The surface covered by the binder was the nucleotide-binding loop of TsaE from Leptospira and the helix that follows it, together with a nearby strand and loop bearing acidic, aromatic and basic side chains. TsaE is an ATPase that helps bacteria make a modified tRNA base. The binder was a three-helix minibinder.

Target sequence: MIKNFVSVPLGKIKPILSALNQNIDNLLSEKKFPCILFSGDLGAGKTTFIRKWMDSRDSGELVNSPTFALHNLYDLNDIPVHHFDLYRIKDISELFELGFDEIWGKEGISLIEWWEIAESMLPKEGRLYLNIEHDTLETRNYTLETSA

Starting binder sequence: MLTEMEKIVLKFVEKLGDYKEKLEEIKKEIEKDFNEETKKKFDKVAKDFFDAIDDFFKKYGKELDDENLELVLYNRDSVVLVIWEIWKI

Predicted structure:
Amino acid sequence: MIKNFVSVPLGKIKPILSALNQNIDNLLSEKKFPCILFSGDLGAGKTTFIRKWMDSRDSGELVNSPTFALHNLYDLNDIPVHHFDLYRIKDISELFELGFDEIWGKEGISLIEWWEIAESMLPKEGRLYLNIEHDTLETRNYTLETSA
Amino acid sequence: MLTEMEKIVLKFVEKLGDYKEKLEEIKKEIEKDFNEETKKKFDKVAKDFFDAIDDFFKKYGKELDDENLELVLYNRDSVVLVIWEIWKI
Repeated sequence: MIKNFVSVPLGKIKPILSALNQNIDNLLSEKKFPCILFSGDLGAGKTTFIRKWMDSRDSGELVNSPTFALHNLYDLNDIPVHHFDLYRIKDISELFELGFDEIWGKEGISLIEWWEIAESMLPKEGRLYLNIEHDTLETRNYTLETSA
Repeated sequence: MLTEMEKIVLKFVEKLGDYKEKLEEIKKEIEKDFNEETKKKFDKVAKDFFDAIDDFFKKYGKELDDENLELVLYNRDSVVLVIWEIWKI
């Protein structure tokens, strides 16, 4: 399934959040643990989107802005949410040493930036791809793609 | 008029630009001849860049609003793209 959201004003992302949450909740109800894989243009707002998504889950937790940490863990209404930013990983072996393969597809919800180095470790089921591209200064294009 | 945090962010962004320029030059050197000297040069600059990112976010990360955060991340990621290009060589 591919769903496009074109020329979306900044701050008007409820339709994207709703679509993403519906797919996440469906997977969780089937005991599948989603991996949301972020891609798109530099500076398009991936980290800001993640913050807004966490707010949509009624967490009550303040999401800290720094993404320099390789892995952050949050508790969002008794569901563990893992945020990964893999920008500094050269070799997949580093990820195995950190045990991330024991998280992805196995517990909670995983939000993964710079995920391409980790592709072969990711479960083949439960992937949700979110692409964010610039449109204008005040709008973005979003693409949500699910693996069948 | 710039706030104190905006001045700090802009100064750091300039430093990130310097790393990018150094890495672009090293990339050209490696494309000509990949050897222990060019590898050591790359490793040092890449390490210094990753350390600078860690230090900046440890010191200022909690104080960044969305606009300043996205500006720093945009510039961080532009350097990372050059590092990734070199890693693929």

Helix 3 of the binder supplied most of the interface. Its Glu70 hydrogen-bonded to target Thr48, Asp66 and Arg76 formed salt bridges with target Arg51 and Asp85, and Trp84 and Trp87 covered the region around target Tyr87 and Arg88. Helix 2 added Phe50, Asp54 and Phe57. The structures, and every gain, loss or tie reported below, are computational estimates, not measurements.

The first mutant combined Phe57Met and Arg76Met. Phe57, on helix 2, lay against target Phe68; Arg76, on helix 3, paired with target Asp85 and rested on target Tyr87. The mutant underperformed the starting design in silico by a wide margin, and the start remained the current lead. The model did not place the mutant reliably, so no new contacts could be read. Methionine cannot replace arginine's positive charge opposite Asp85, which may be part of the reason.

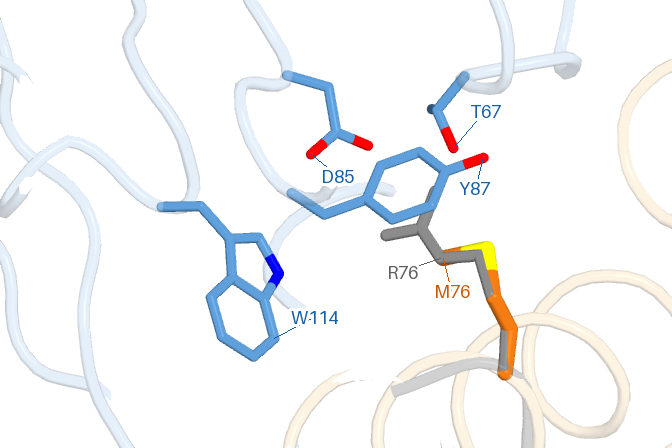
Arg76Met laid onto the earlier design's pose, near target Asp85 and Tyr87, with the old side chain gray, the new one orange and the target blue. Each close-up shows one of several predicted models, with close polar atoms joined by dashes; a bond that most other predictions lack is treated as absent in the text.

The next mutant carried Lys62Ser and Trp84His. Lys62, near the end of helix 2, only grazed target Asn64, while the Trp84 side chain hydrogen-bonded to the backbone of target Tyr87 and lay against target Trp114. In silico it outperformed the current lead and replaced it. His84 kept both contacts, Ser62 still grazed Asn64, and Glu70 now also touched the side of Thr48. Histidine is smaller but still aromatic and polar, which probably let it fill the same role.

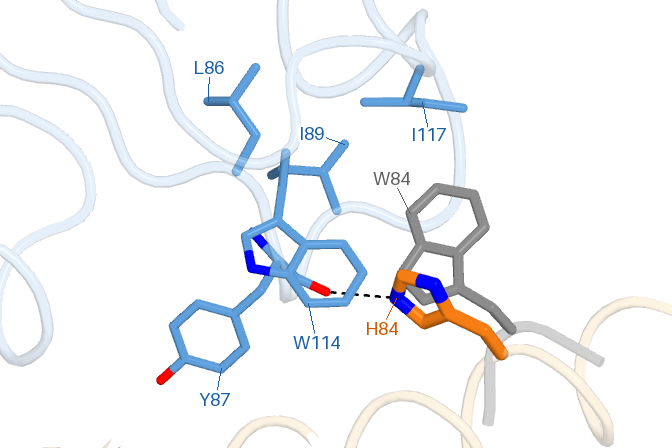
Trp84His, with target Tyr87 and Trp114.

Lys58Glu and Leu69Phe came together next. Lys58, on helix 2, had no lasting contact with the target; Leu69, on helix 3, rested on target Arg51. This mutant underperformed in silico, and the current lead stood. Phe69 reached target Thr47, Arg51 and Asn64, but Asp66 lost its contact with Thr48. The larger ring may have crowded its neighbor, though Lys58Glu could also have contributed.

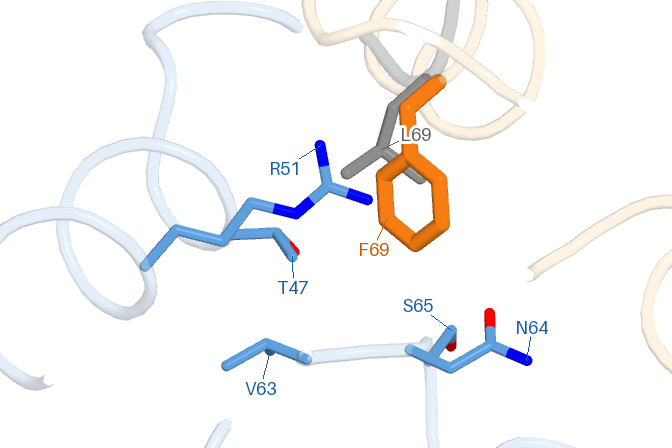
Leu69Phe, with target Thr47, Arg51 and Asn64.

Ser62Ala was paired with Glu70Thr. Ser62 grazed target Asn64, and Glu70, on helix 3, hydrogen-bonded to both the backbone and the side chain of target Thr48. Against the current lead, which was kept, the mutant underperformed in silico by a large margin. Its pose was too uncertain to show contacts. Threonine is shorter than glutamate and uncharged, so it probably could not make the same bonds.

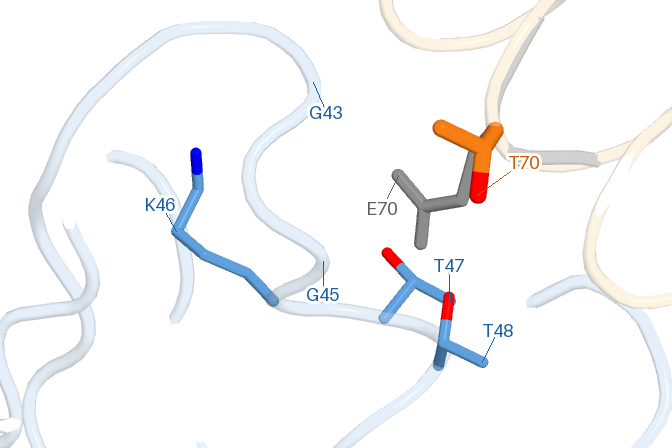
Glu70Thr laid onto the earlier design's pose, with target Gly45, Thr47 and Thr48.

Another mutant held Asp18Glu, Ser62Lys and Asn75Tyr. Asp18 and Asn75 had no lasting target contact, and Ser62 had only its light touch on Asn64. In silico the mutant performed on a par with the current lead, which was kept. Lys62 now lay against target Leu62. Asp54 gained contacts with target Phe68 and Arg76 a hydrogen bond to target Ser65, while Phe57 lost Phe68. Restoring lysine at 62 cost nothing visible, so the earlier gain may have come mostly from Trp84His.

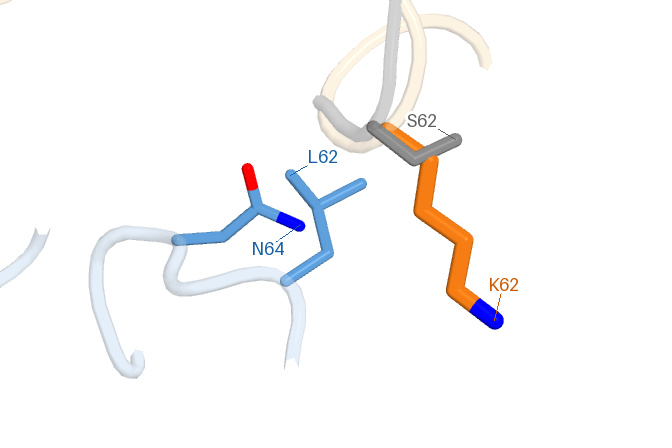
Ser62Lys, with target Leu62 and Asn64.

Phe42His, Ile53Val and Lys88Gly were then combined. Phe42 and Lys88 did not hold any target residue, and Ile53, on helix 2, lightly brushed target Tyr87 and Arg88. The mutant fell far short of the current lead in silico and was dropped. Val53 grazed target Thr67 instead, and Arg76 gained a hydrogen bond to that same threonine. The contacts do not explain so large a loss.

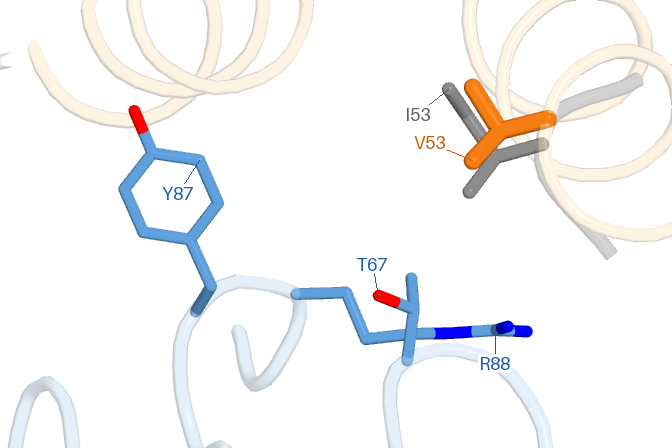
Ile53Val, with target Thr67, Tyr87 and Arg88.

The next pair was Ile53Val and Asp66Ile. Ile53 had the same light touch as before; Asp66, at the start of helix 3, formed a salt bridge with target Arg51 and lay against Thr48. In silico this mutant also underperformed heavily, leaving the current lead in place. The binder shifted on the target, Ile66 only skimmed Arg51, Val53 touched nothing lasting, and Asp54 lost its salt bridge with target Arg88. Isoleucine has no charge to offer Arg51, a likely part of the loss.

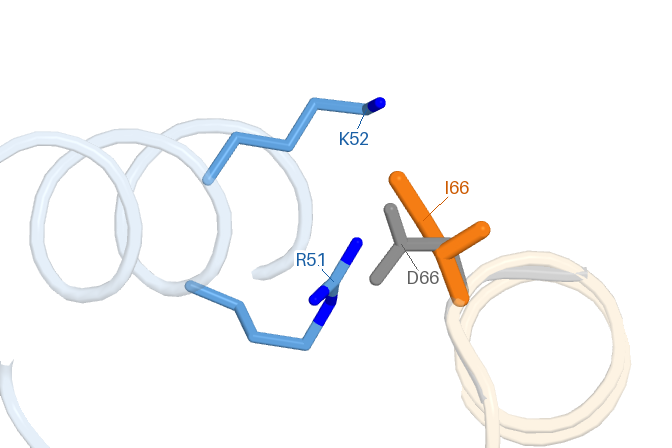
Asp66Ile, with the old binder laid onto the new pose, near target Arg51 and Lys52.

Three helix 3 changes followed: Glu70Ala, Tyr74Asp and His84Phe. Glu70 held Thr48, Tyr74 covered target Leu42 and Gly43, and His84 bonded to the Tyr87 backbone beside Trp114. The current lead survived, as the mutant underperformed it in silico by a wide margin. No dependable pose emerged. Together the changes removed polar groups at 70 and 84 and an aromatic ring at 74, and their effects cannot be separated.

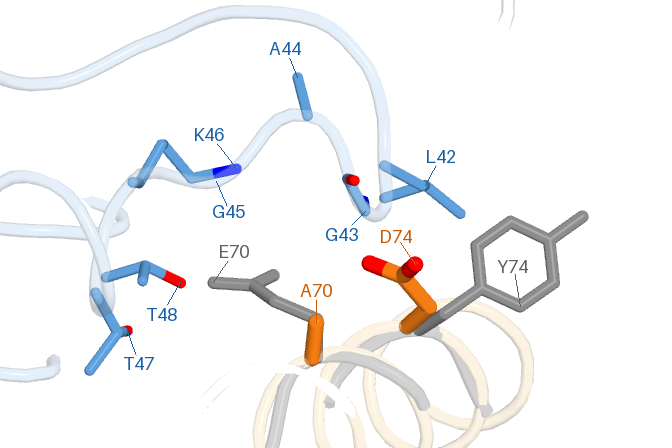
Glu70Ala and Tyr74Asp laid onto the earlier design's pose, with target Leu42, Gly43 and Thr48.

Phe57Leu and Tyr74Lys were tested as a pair. Phe57 rested on target Phe68, and Tyr74 on Leu42 and Gly43. The current lead was retained, with the mutant underperforming in silico. Leu57 moved to target Thr67, and Lys74 kept Gly43 but lost Leu42. New contacts from Asp54, Leu73 and Arg76 did not make up the difference. Both changes removed an aromatic ring, which may have weakened the greasy contacts.

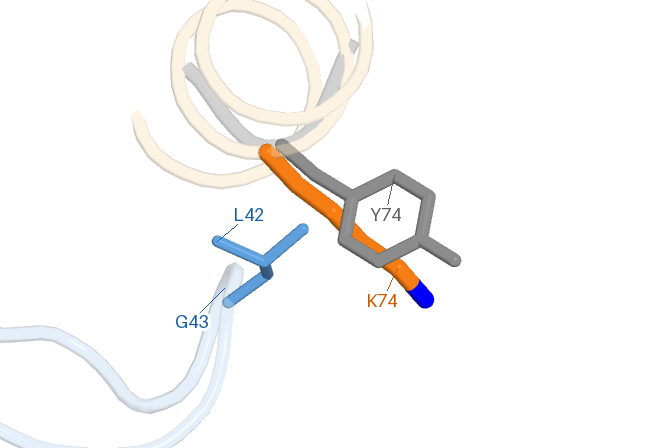
Tyr74Lys, with target Leu42 and Gly43.

Ile53Ala was joined by Leu64Asn. Ile53 brushed target Tyr87 and Arg88, and Leu64, in the loop between helices 2 and 3, brushed Arg51. In silico the mutant underperformed by a large margin, so the current lead did not change. Its placement was not reliable enough to read. Both changes reduced greasy bulk, which may have hurt the binder's own packing, but the touches lost were too light to settle it.

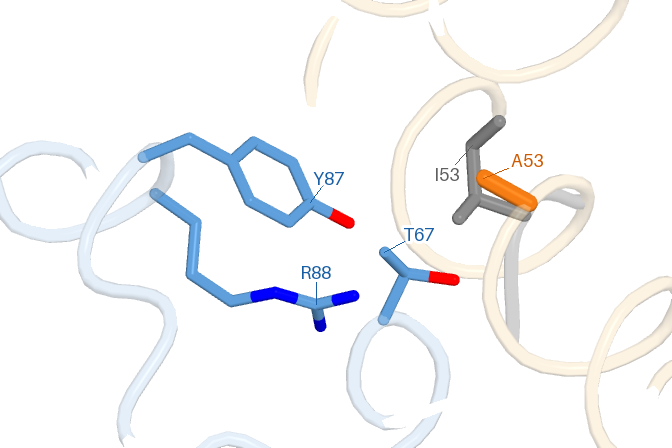
Ile53Ala laid onto the earlier design's pose, with target Thr67, Tyr87 and Arg88.

A further mutant had Asp54Ile, Glu70Lys and Tyr74Phe. Asp54, on helix 2, formed a salt bridge with target Arg88, Glu70 held Thr48, and Tyr74 covered Leu42 and Gly43. It was far behind the current lead in silico, and the lead was kept. Again the pose was unreliable. Asp54Ile removed a negative charge facing an arginine and Glu70Lys reversed one, both plausible causes; Tyr74Phe cannot be judged here.

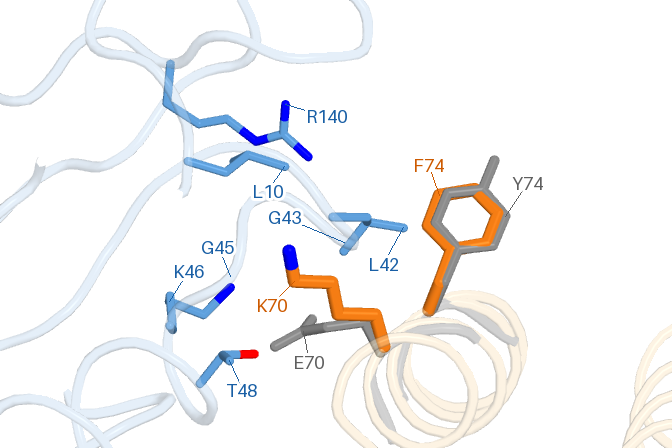
Glu70Lys and Tyr74Phe laid onto the earlier design's pose, with target Leu42, Gly43 and Thr48.

Val13Ala, Thr38Asn and Val80Ala formed the next set. Val13 and Thr38, on helices 1 and 2, had no lasting target contact; Val80, on helix 3, sat against target Tyr87 and Trp114. The mutant outperformed the current lead in silico and took its place. Ala80 kept both neighbors, and Phe49 gained contact with Tyr87. Alanine's small size may have allowed a closer fit, but the other two changes may share the credit.

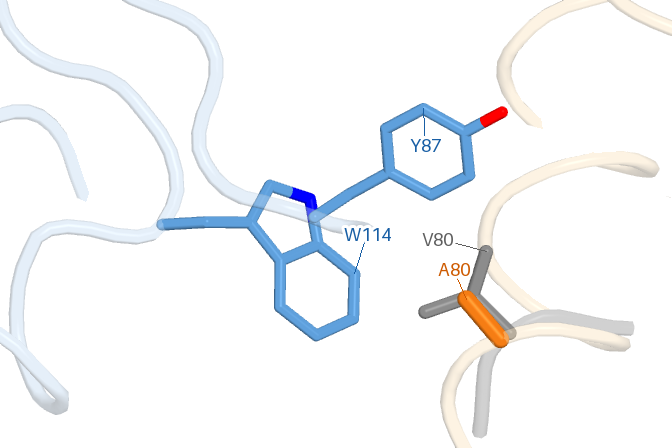
Val80Ala, with target Tyr87 and Trp114.

From this new lead came Glu70Phe, Ala80Gly and Leu81Gln. Glu70 touched Gly45 and hydrogen-bonded to Thr48, Ala80 met Tyr87 and Trp114, and Leu81 rested on Leu42 and Trp114. In silico the mutant underperformed badly, and the current lead remained. Phe70 lay on Gly43 and Gly45 without the Thr48 bonds, Asp66 lost Thr48, and Gly80 and Gln81 kept only faint contacts. Phenylalanine cannot replace glutamate's charge and hydrogen bonds, a probable contributor.

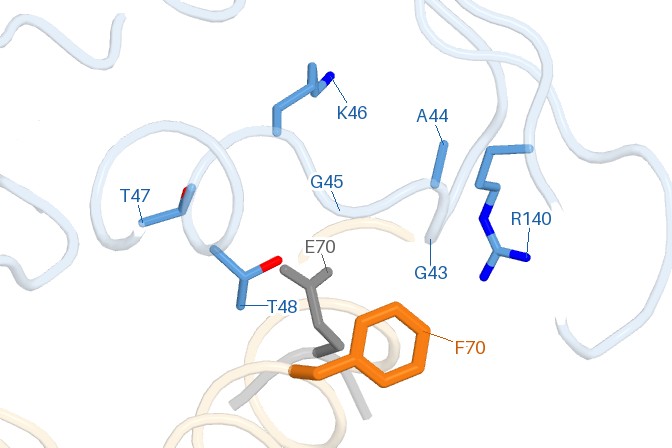
Glu70Phe, with target Gly43, Gly45 and Thr48.

Asp54Glu was combined with Trp87Ser. Asp54 paired with target Arg88, and Trp87, near the end of helix 3, covered Arg88, Ile89 and Lys90. The current lead was kept after the mutant underperformed it in silico by a wide margin. Glu54 turned to Phe68 and lost the salt bridge, while Ser87 only grazed Lys90; Ala80 also lost Tyr87. Serine is far too small to cover what tryptophan had covered, which likely mattered.

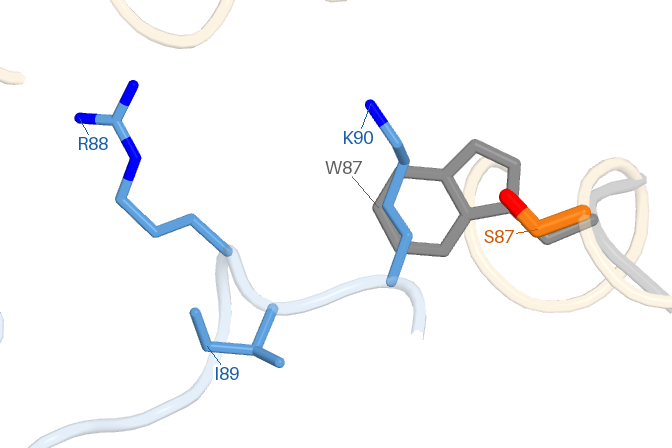
Trp87Ser, with target Arg88, Ile89 and Lys90.

Glu67Pro and Leu81Val were paired next. Glu67, near the start of helix 3, had no lasting target contact, and Leu81 rested on Leu42 and Trp114. This mutant and the current lead performed about equally in silico, and the lead was not replaced. Val81 kept Leu42 but lost Trp114. Valine is still greasy, which may be enough at this position.

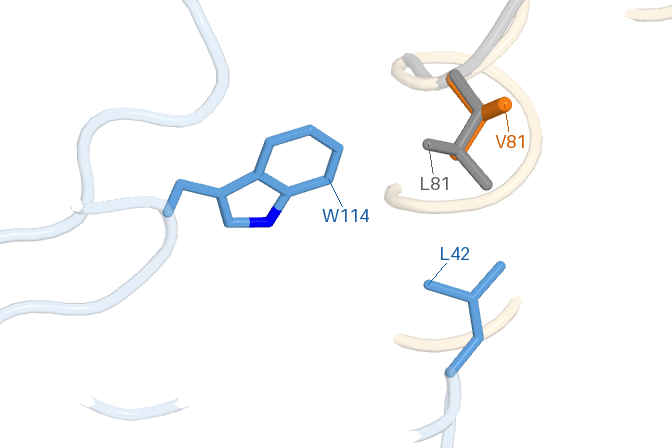
Leu81Val, with target Leu42 and Trp114.

Asp54Glu returned, this time with Leu64Asp. Asp54 held Arg88, and Leu64 brushed Arg51. The mutant underperformed the current lead in silico, so the lead stood. Glu54 kept the salt bridge and Asp64 still brushed Arg51, but Ala80 lost Tyr87. Glutamate's extra length may suit this spot less well, though Leu64Asp could equally be responsible.

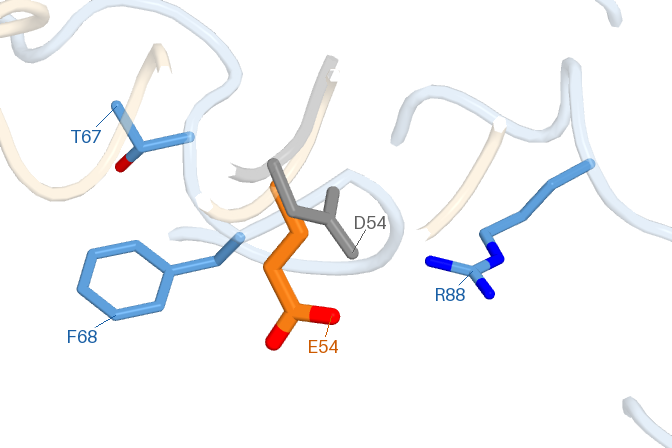
Asp54Glu, with target Phe68 and Arg88.

Lys39Arg, Asp65Asn and Asn68Asp were made together. Lys39 and Asn68 had no lasting target contact; Asp65, in the loop before helix 3, grazed Arg51. In silico there was little to separate the mutant from the current lead, which was kept. Asn65 lost that light touch, and the other two positions stayed free of the target. The changes left the binder's net charge the same, which fits the small effect.

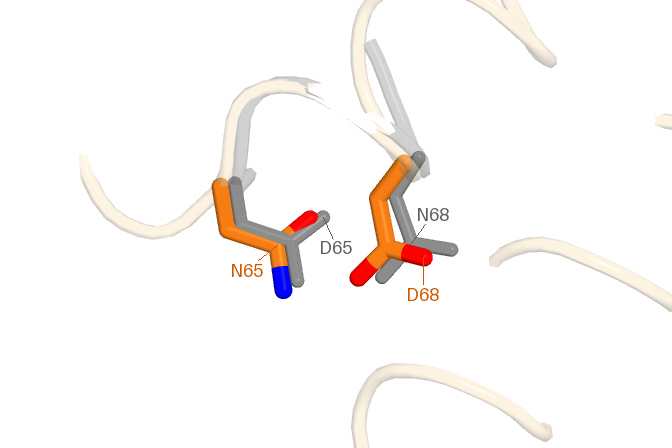
Asp65Asn and Asn68Asp, with no target residue close enough to be drawn.

Phe50Met, Leu73Phe and Asp77Gln were next. Phe50, on helix 2, covered Tyr87 and Arg88; on helix 3, Leu73 lay on Thr47 and Asp77 against Leu42 and Trp114. The mutant underperformed in silico by a large margin, leaving the current lead untouched. The model gave no trustworthy pose. Losing the ring at 50, adding bulk at 73 and removing the charge at 77 could each have contributed.

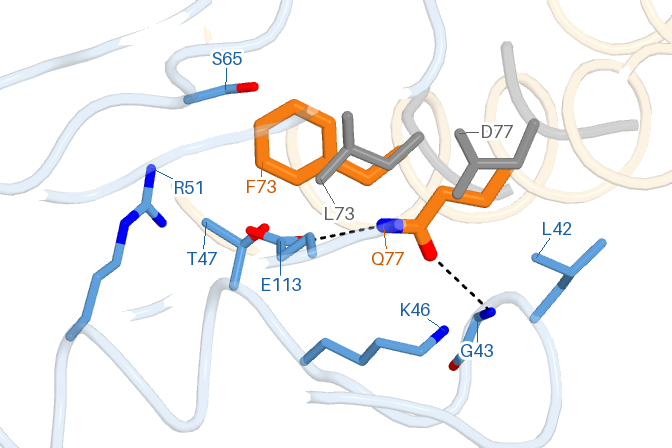
Asp77Gln and Leu73Phe, with target Leu42, Thr47 and Glu113.

Glu29Leu, Ile53Val and Leu81Glu were also combined. Glu29, on helix 1, had no lasting target contact, Ile53 brushed Tyr87 and Arg88, and Leu81 rested on Leu42 and Trp114. In silico the mutant neither outperformed nor underperformed the current lead, which was kept. Val53 still brushed Tyr87, and Glu81 kept Leu42 but lost Trp114. Position 81 probably lies where a polar side chain can be tolerated.

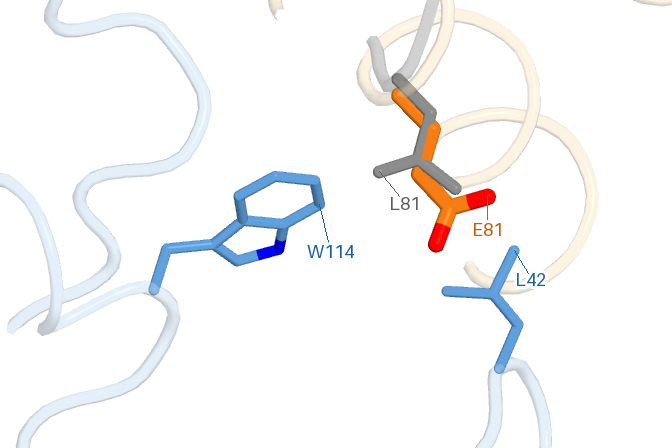
Leu81Glu, with target Leu42 and Trp114.

The best design was therefore the one carrying Lys62Ser, Trp84His, Val13Ala, Thr38Asn and Val80Ala, and it outperformed the starting design in silico by a wide margin.

Best binder sequence: MLTEMEKIVLKFAEKLGDYKEKLEEIKKEIEKDFNEENKKKFDKVAKDFFDAIDDFFKKYGSELDDENLELVLYNRDSVALVIHEIWKI

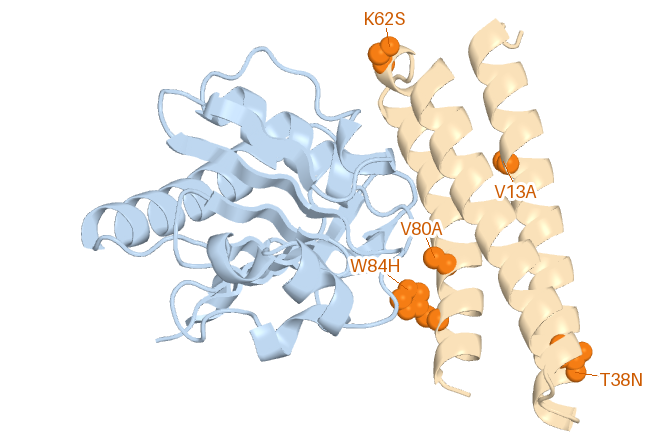
The whole final complex, with the target pale blue, the binder pale orange and the side chains that differ from the start as orange spheres.

For this target, the predictions favored a binder whose third helix carries most of the interface. They favored glutamate at 70 for Thr48: threonine, alanine, lysine and phenylalanine all came with large losses, though always beside other changes. Acidic residues at 66 and 54 suited Arg51 and Arg88, with aspartate the best seen at 54, and Arg76 suited Asp85. Aromatic side chains were favored at 50, 57 and 87, and tyrosine at 74, although none of these was tested alone. Histidine at 84 and alanine at 80 accompanied the two gains, the first more clearly tied to its change than the second. Positions 62 and 81 were more forgiving, and valine at 53 was tolerated in one setting. The predictions advised against removing charges that face charged target residues, cutting Trp87 down to a small side chain, or adding bulk at 69. They also warned that changes away from the target can coincide with large losses that the contacts do not explain.